# Fitting a minibinder to the strand edge and helices of NadR

The site on NadR, a transcription repressor from Bacillota, posed a mixed chemical problem. An exposed strand offered backbone groups that needed hydrogen-bonding partners, while neighbouring helices and loops presented largely nonpolar side chains.

The target sequence was: MNSEERRRKIMEILTQAGEPVTGSTLASNLKVSRQVIVQDIALLRAQGQKILATPGGYTVLEAEPAAGGIVKLVAVKHGRSETQDELYTMVDSGAEVIDVTVDHPVYGQLTGQLSLKTRSDVDRFIRTMEESGAGLLSSLTGGVHLHTVRVPDLETFERLGGALRSKGFLLYD

The 83-residue starting minibinder was: SELREKLRSMSLEEVLEMFEEDFDALFRYAEGIIRFGGDVEFDPRLNIEYFRGHFTEEQIEQLERRFEELKREFDEKVRRLQQ

Co-folded model of the target and the binder:
């Protein structure tokens, strides 16, 4: 199975599953390493496929947008002390924070898949990361990172952008 | 860039130590994400072009060998977290 056939199969599996599928399950089904699956997901997203990571695994952001809203990318820069305020701003605006991604010039693209919908989710995330001794993924790039967010509509996304801009978090004005 | 200049001012041993520290940090971050209930898409790859012209080919081979060793250890540890 060549890489294009494999990526097509990933989309078929995710579409037919009806529920999230873990990267480990995809790797086992397709007889490749988890690293290959991660690269395939990144390439599928770069090609415009709407793949979401959830705590239960990968799922396609459907041809059913009425249930899920719309998916957008946000580029931000801030330090560690501003993480809570940034994430609160996103969830308070009505956005779900799907992931965090850094594009490291030496190591490449590194993505942490999460799903933050509420301040309670944000608090639990921050506490869990602290208890694990984890730094910010964005510390590898001086605070620059991307989030994939889900918002109910474009008006919400525009308000979110305005809120992030007013706090100085947007990477580009 | 600042990263490129920083890397060019480092000895071989300093770069090897940086790899070890970065993989340790990545693992702690992966552990946190997985404990939270998420997943990680970490497939770090060494961009050797940042090191050309500063290190010999033999030294670059040492960097690549150590990086791949650390990556294998990282991948195994992450896999165990997800079991």
């Amino acid at each position: 199975m060549n890489s294009e056939e494999r990526r097509r199969k990933i989309m078929e599996i995710l579409t037919q599953a009806g529920e999230p599928v873990t990267g480990s399950t995809l790797a086992s089904n397709l007889k490749v390493s988890r690293q290959v699956i991660v690269q395939d997901i990144a390439l599928l997203r770069a090609q415009g496929q709407k793949i979401l990571a959830t705590p239960g695994g990968y799922t396609v952001l459907e041809a059913e947008p009425a249930a899920g809203g719309i998916v957008k990318l946000v580029a931000v820069k801030h330090g560690r002390s501003e993480t809570q305020d940034e994430l609160y701003t996103m969830v308070d605006s009505g956005a779900e924070v799907i992931d965090v991604t850094v594009d490291h010039p030496v190591y490449g693209q590194l993505t942490g898949q999460l799903s933050l919908k509420t301040r309670s989710d944000v608090d639990r995330f921050i506490r869990t990361m602290e208890e694990s001794g984890a730094g910010l993924l964005s510390s590898l790039t001086g605070g620059v990172h991307l989030h994939t967010v889900r918002v109910p509509d474009l008006e919400t996304f525009e308000r979110l952008g305005g809120a992030l801009r007013s706090k100085g978090f947007l990477l580009y004005d | 860039s600042e990263l490129r200049e920083k890397l060019r001012s480092m000895s071989l041993e300093e770069v090897l130590e940086m790899f070890e520290e970065d993989f340790d940090a990545l693992f702690r971050y992966a552990e946190g994400i997985i404990r939270f209930g998420g997943d990680v898409e970490f497939d770090p790859r060494l961009n050797i072009e940042y090191f050309r012209g500063h290190f010999t080919e033999e030294q670059i081979e040492q960097l690549e060998r150590r990086f791949e060793e650390l990556k294998r250890e990282f991948d195994e540890k992450v896999r165990r977290l997800q079991q």

All structures and binding changes described here were computed, not measured. Each mutant was compared with the parent sequence, meaning the best design up to that point.

## Y29M

In the presence of Y29M, predicted binding appeared unaffected, and the swap was not kept. On binder helix 2, tyrosine had packed against target V100, M129, A134 and L137. Flexible methionine lay against G135, L136 and L137, apparently an equivalent nonpolar fit.

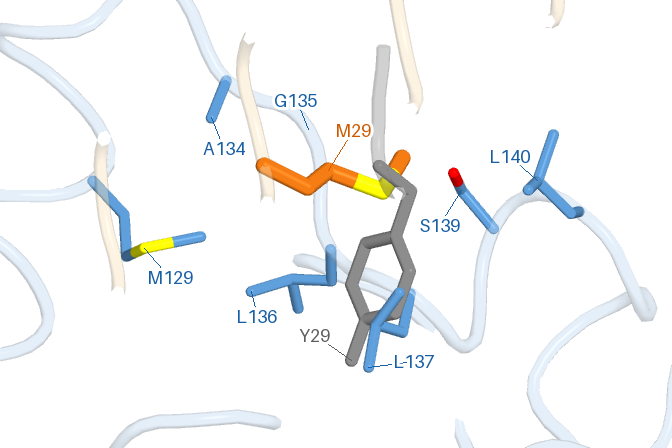
Y29M near target M129 and L137, with the old side chain gray, the new one orange and target residues blue. Dashes in these pictures mark polar contacts in a single prediction; the text follows the consensus of the predictions, so the two can differ.

## F51Y

In the F51Y mutant, the binder's modelled hold was unchanged, so the parent stayed. This loop residue went from packing on target V106 to grazing it. Binder N47 also lost contacts with V106, perhaps offset by new packing around target Y107.

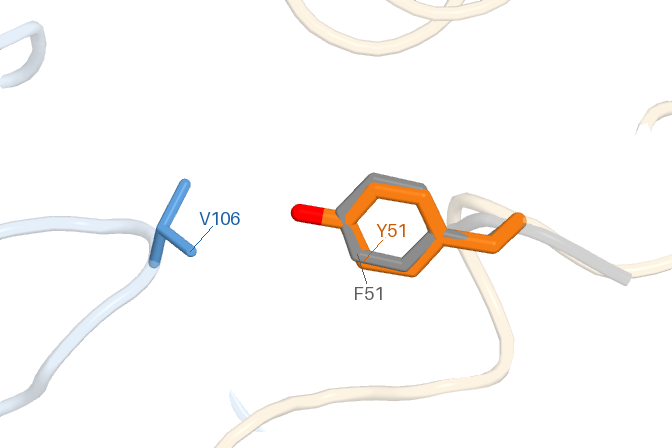
F51Y beside target V106.

## D43E

D43E made the predicted interaction neither stronger nor weaker and was dropped. Aspartate on the binder's strand had no steady target contact. The longer glutamate reached target P55, to no evident benefit.

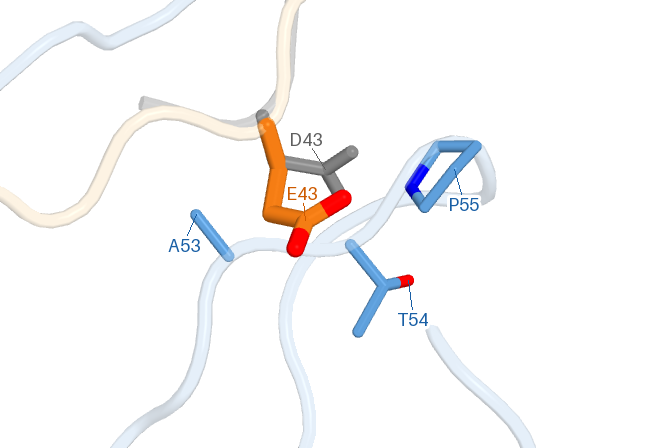
D43E near target A53, T54 and P55.

## F42Y/Q82A

Computed binding under F42Y/Q82A was preserved, and the parent stood. On the binder's strand, tyrosine retained phenylalanine's packing on target L110, added Q109 and hydrogen-bonded to the Y107 backbone. Binder position 82, in helix 3, made no lasting contact either way.

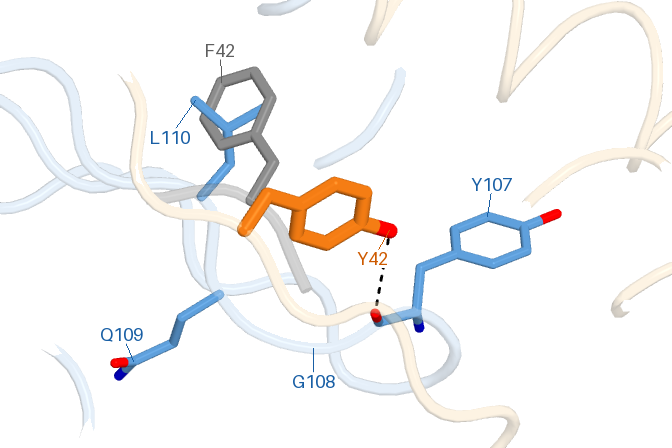
F42Y beside target Y107, Q109 and L110.

## L46S

Per the model, binding after L46S moved downward, and the swap was discarded. Both side chains only brushed target V106, but the pose shifted, breaking hydrogen bonds from binder D22 to target Y107 and binder N47 to target V106. Leucine may have supported the binder's loop in a way that small, polar serine could not.

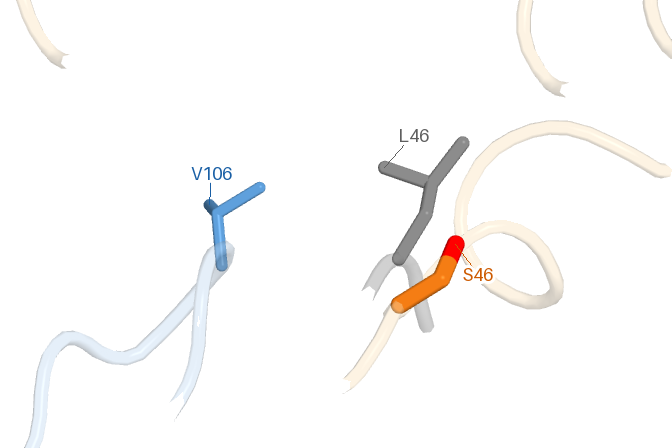
L46S beside target V106.

## K71R

K71R improved predicted affinity and became the parent sequence. Neither positively charged residue, on binder helix 3, touched the target steadily. Binder D43 gained a backbone hydrogen bond with target Q109, extending the strand pairing, but the contacts did not reveal how arginine might cause this.

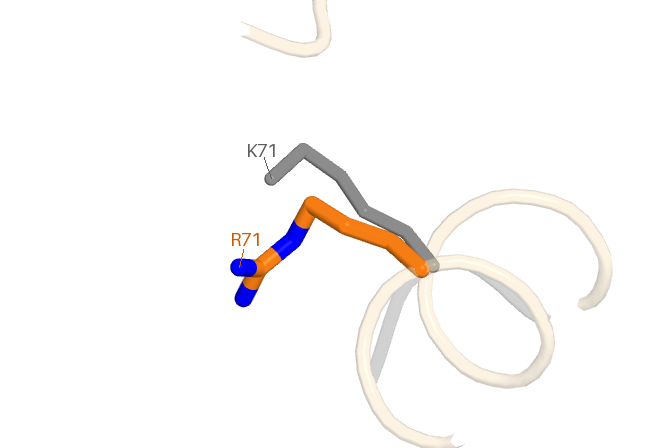
K71R, with no target residue close enough to draw.

## I33S

With I33S, predicted binding appeared unaffected, and the parent remained. Isoleucine on binder helix 2 had packed against target G112, F125 and M129, whereas serine only skimmed Q113 and M129. The pose shifted, and new contacts from binder helix 1 to target P105 and T141 may have compensated.

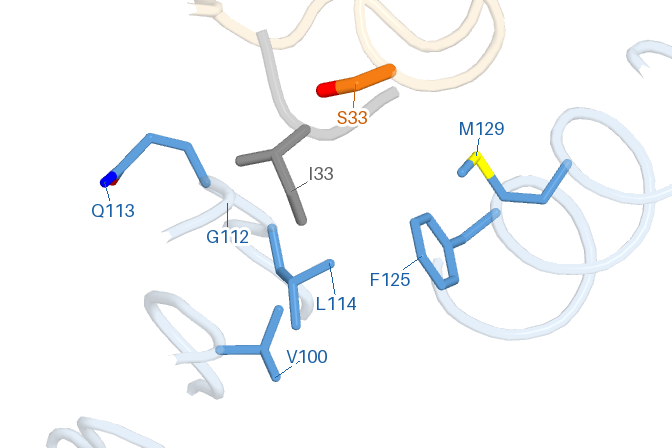
I33S near target G112, F125 and M129.

## G32T/L46M

In the G32T/L46M mutant, the modelled hold was weaker, so neither swap was kept. Glycine on binder helix 2 had lain lightly against target T128, M129 and S132. Threonine packed on the first two and hydrogen-bonded to S132, while binder residue 46 still grazed target V106. The pose shifted, possibly because threonine needed more room, though either swap could have been responsible.

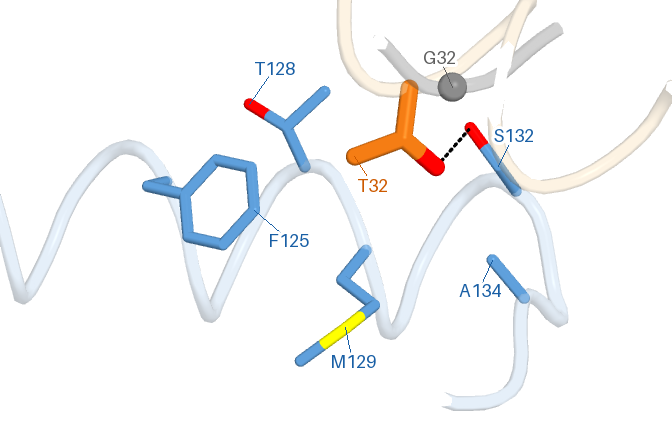
G32T facing target T128, M129 and S132.

## I33W

Relative to the parent sequence, I33W made the predicted interaction much weaker and was rejected. Tryptophan kept isoleucine's partners and added target V100, Q113 and L114, but binder Y29 and V40 both lost contact with target L110. Since serine had been tolerated here, excess bulk was the likely problem: a large, rigid ring can touch more residues while disturbing its neighbours' fit.

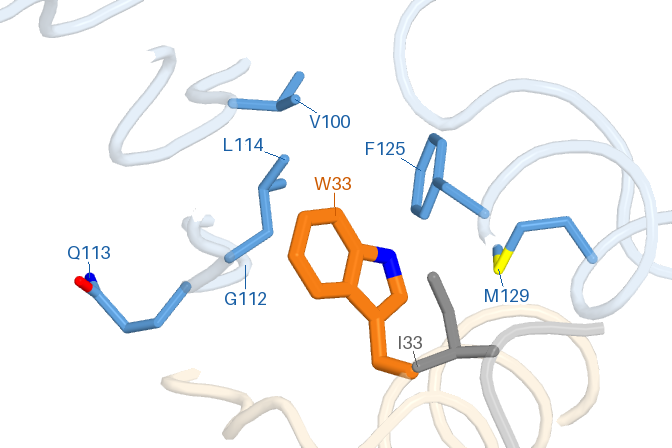
I33W among target V100, L114, F125 and M129.

## Y29F/E41T

Computed binding under Y29F/E41T was preserved, leaving the parent in place. Phenylalanine kept target L110, M129 and L137, lost V102 and A134, and gained V100, suggesting that the tyrosine hydroxyl was dispensable. On the binder's strand, threonine retained glutamate's backbone hydrogen bond with target T111.

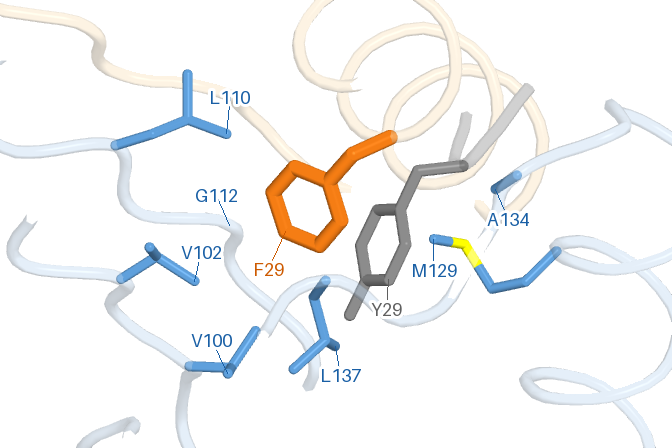
Y29F among target V100, L110, M129 and L137.

## L7I/R45V

Modelled binding after L7I/R45V moved downward, and the pair was set aside. Residue 7, on binder helix 1, still scarcely met target V106, and loop residue 45 kept its backbone bond with target Y107. However, binder D43 lost its bond to target Q109. Branched valine might have altered the loop beside the strand, but the swaps were not tested separately.

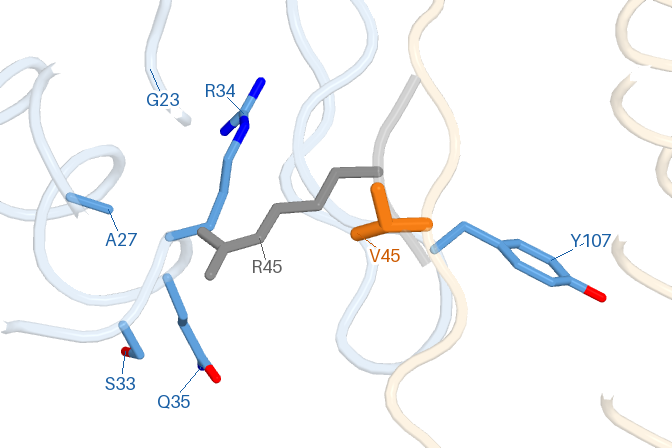
R45V near target R34, Q35 and Y107.

## L26Y

With L26Y, predicted affinity did not depart from that of the parent, which was retained. Leucine on binder helix 2 had no steady contact in this parent, while tyrosine reached target Y107, L110, L137 and L140. Loss of the bond between binder D43 and target Q109 may have cancelled the extra packing.

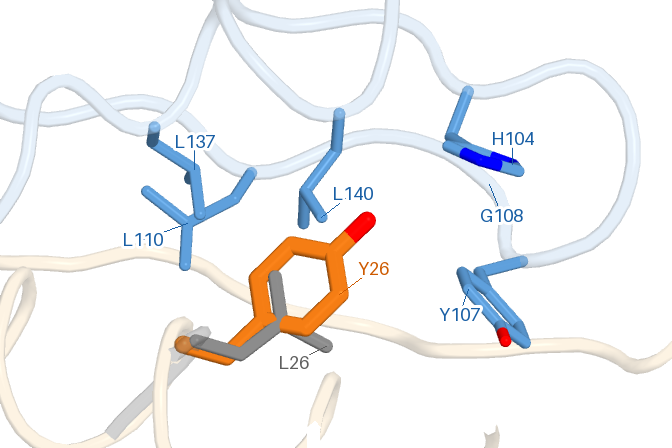
L26Y among target Y107, L110, L137 and L140.

## M18Y/Y29W

In the presence of M18Y/Y29W, predicted binding appeared diminished, and both swaps were dropped. Residue 18, on binder helix 2, only brushed target Y107 before and after. Tryptophan at 29 reached target strand residues T111 and G112, while binder V40, F42 and D43 lost contacts with that strand. Crowding was plausible, although M18Y could not be excluded.

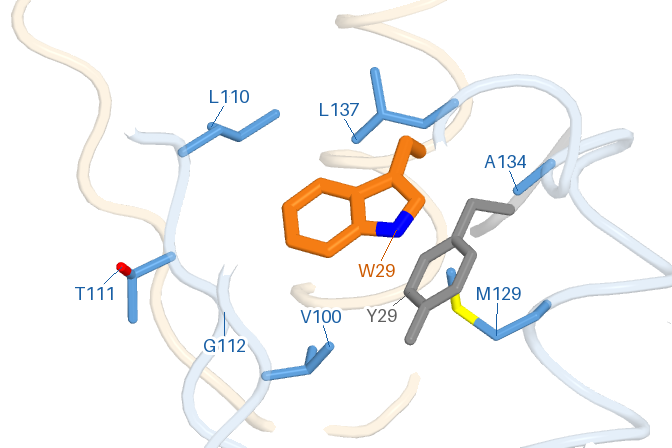
Y29W near target L110, T111, G112 and M129.

## I33T/F67L

The modelled hold of I33T/F67L was weaker, so the parent stayed. Threonine gave up isoleucine's packing for glancing contact with target Q113 and M129. Leucine on binder helix 3 still packed against target Y107. Serine's tolerance at 33 cast some suspicion on the lost aromatic ring at 67, but neither swap was isolated.

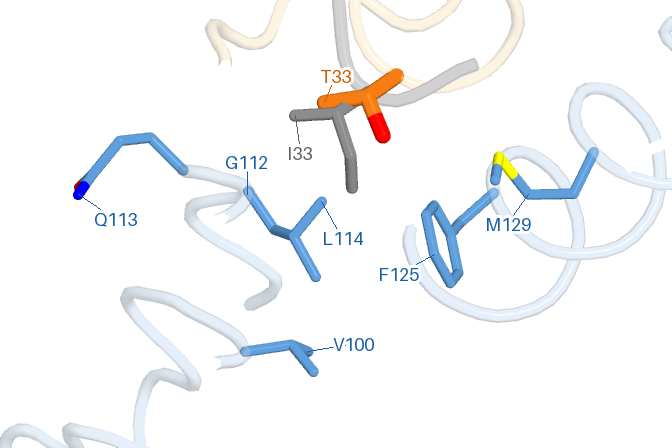
I33T near target Q113, F125 and M129.

## Y29M/F42Y

Y29M/F42Y made the predicted interaction stronger and became the new parent sequence, with K71R carried along. Methionine kept only target L110 and L137 from tyrosine's partners. Y42 retained packing on target Q109 and L110, and its hydroxyl allowed a hydrogen bond to the Y107 backbone. Binder R45 also gained a backbone bond with target G108. Both swaps had appeared in neutral mutants earlier, so the gain may have depended on their combination or on R71.

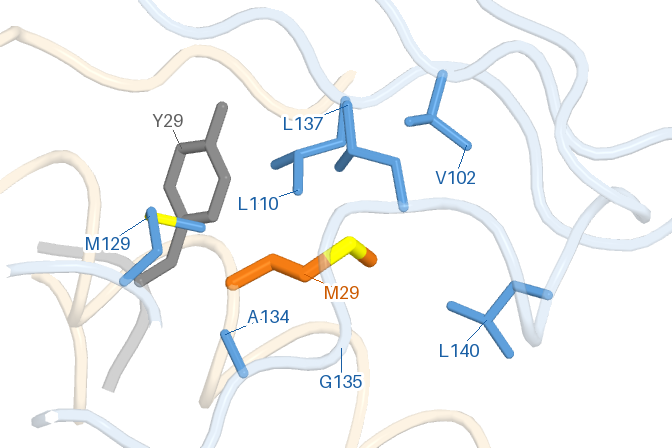
Y29M near target L110, M129 and L137.

## E41T/D43E

Computed binding under E41T/D43E was preserved, and the pair was not adopted. Both binder strand positions kept their bonds with target T111 and Q109, respectively. These bonds joined main-chain atoms, which probably explained the tolerance for different side chains.

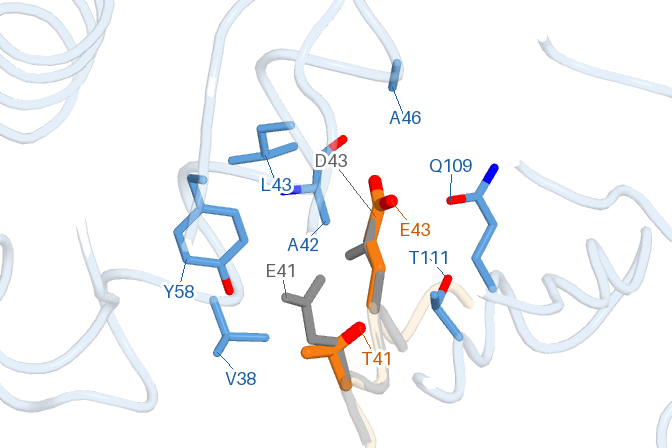
E41T/D43E near target Y58, Q109 and T111.

## L7F

Per the model, binding after L7F moved neither up nor down, and leucine stayed. The larger ring turned a light touch on target V106 into packing, but this part of binder helix 1 seemed to contribute little.

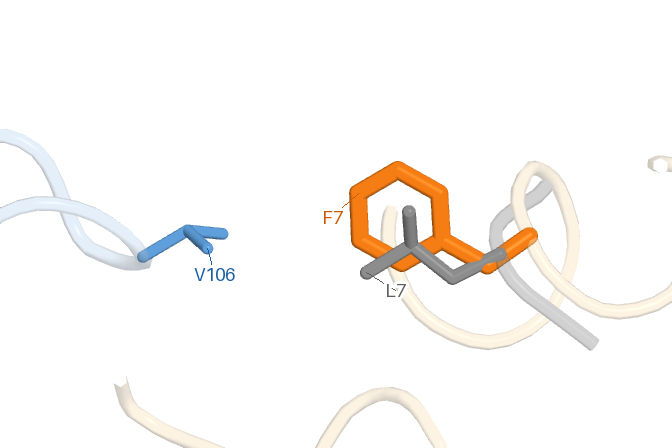
L7F beside target V106.

## D39P/E41T

D39P/E41T left predicted affinity level with the parent and was not kept. Proline in the binder's loop packed on target Q113 and preserved aspartate's backbone bond to it, presumably through the carbonyl, since proline lacks an amide hydrogen. Binder T41 maintained the bond with target T111.

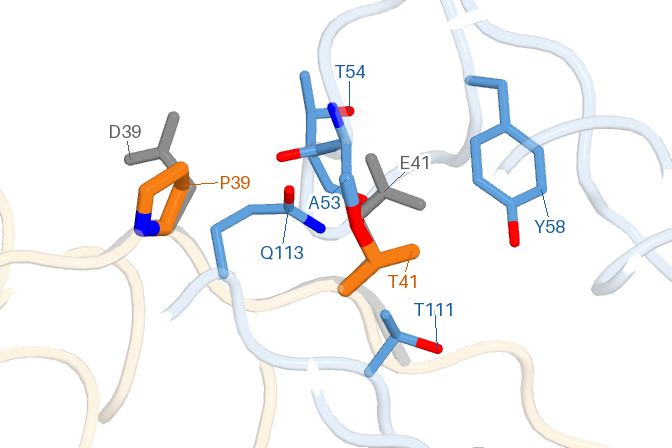
D39P/E41T near target Y58, T111 and Q113.

## What the predictions favored at this site

The best design, predicted with a confident interface and better binding than the start, carried Y29M/F42Y/K71R: SELREKLRSMSLEEVLEMFEEDFDALFRMAEGIIRFGGDVEYDPRLNIEYFRGHFTEEQIEQLERRFEELRREFDEKVRRLQQ

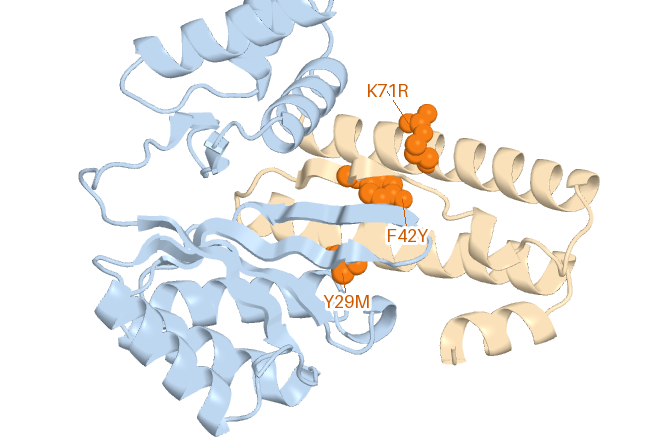
The final complex, with the target pale blue, the binder pale orange and the changed side chains as orange spheres.

The predictions favored continuous backbone pairing, from binder residues 39, 41, 43, 45 and 47 to the target stretch from Q113 back to V106. Side chains at 39, 41 and 43 tolerated the swaps tried, while tyrosine at 42 supplied both packing and a hydrogen bond.

Beside the strand, the favored design placed medium-sized nonpolar residues at binder positions 26, 29 and 33 against target L110, M129, L137 and L140. Binder F36 lay among target L114, L116 and F125, and binder F19, D22 and F67 surrounded target Y107, with D22 providing a hydrogen bond. Of these last four, only F67 was varied, so their importance rested mainly on contacts. Arginine was preferred to lysine at 71 despite making no steady contact.

The predictions argued most clearly against tryptophan at binder position 33 and serine at 46. Paired swaps also counselled caution with tryptophan at 29, threonine at 32, valine at 45 and leucine at 67. Overall, they favored side chains that fitted without disturbing the strand over those that simply touched more of the target.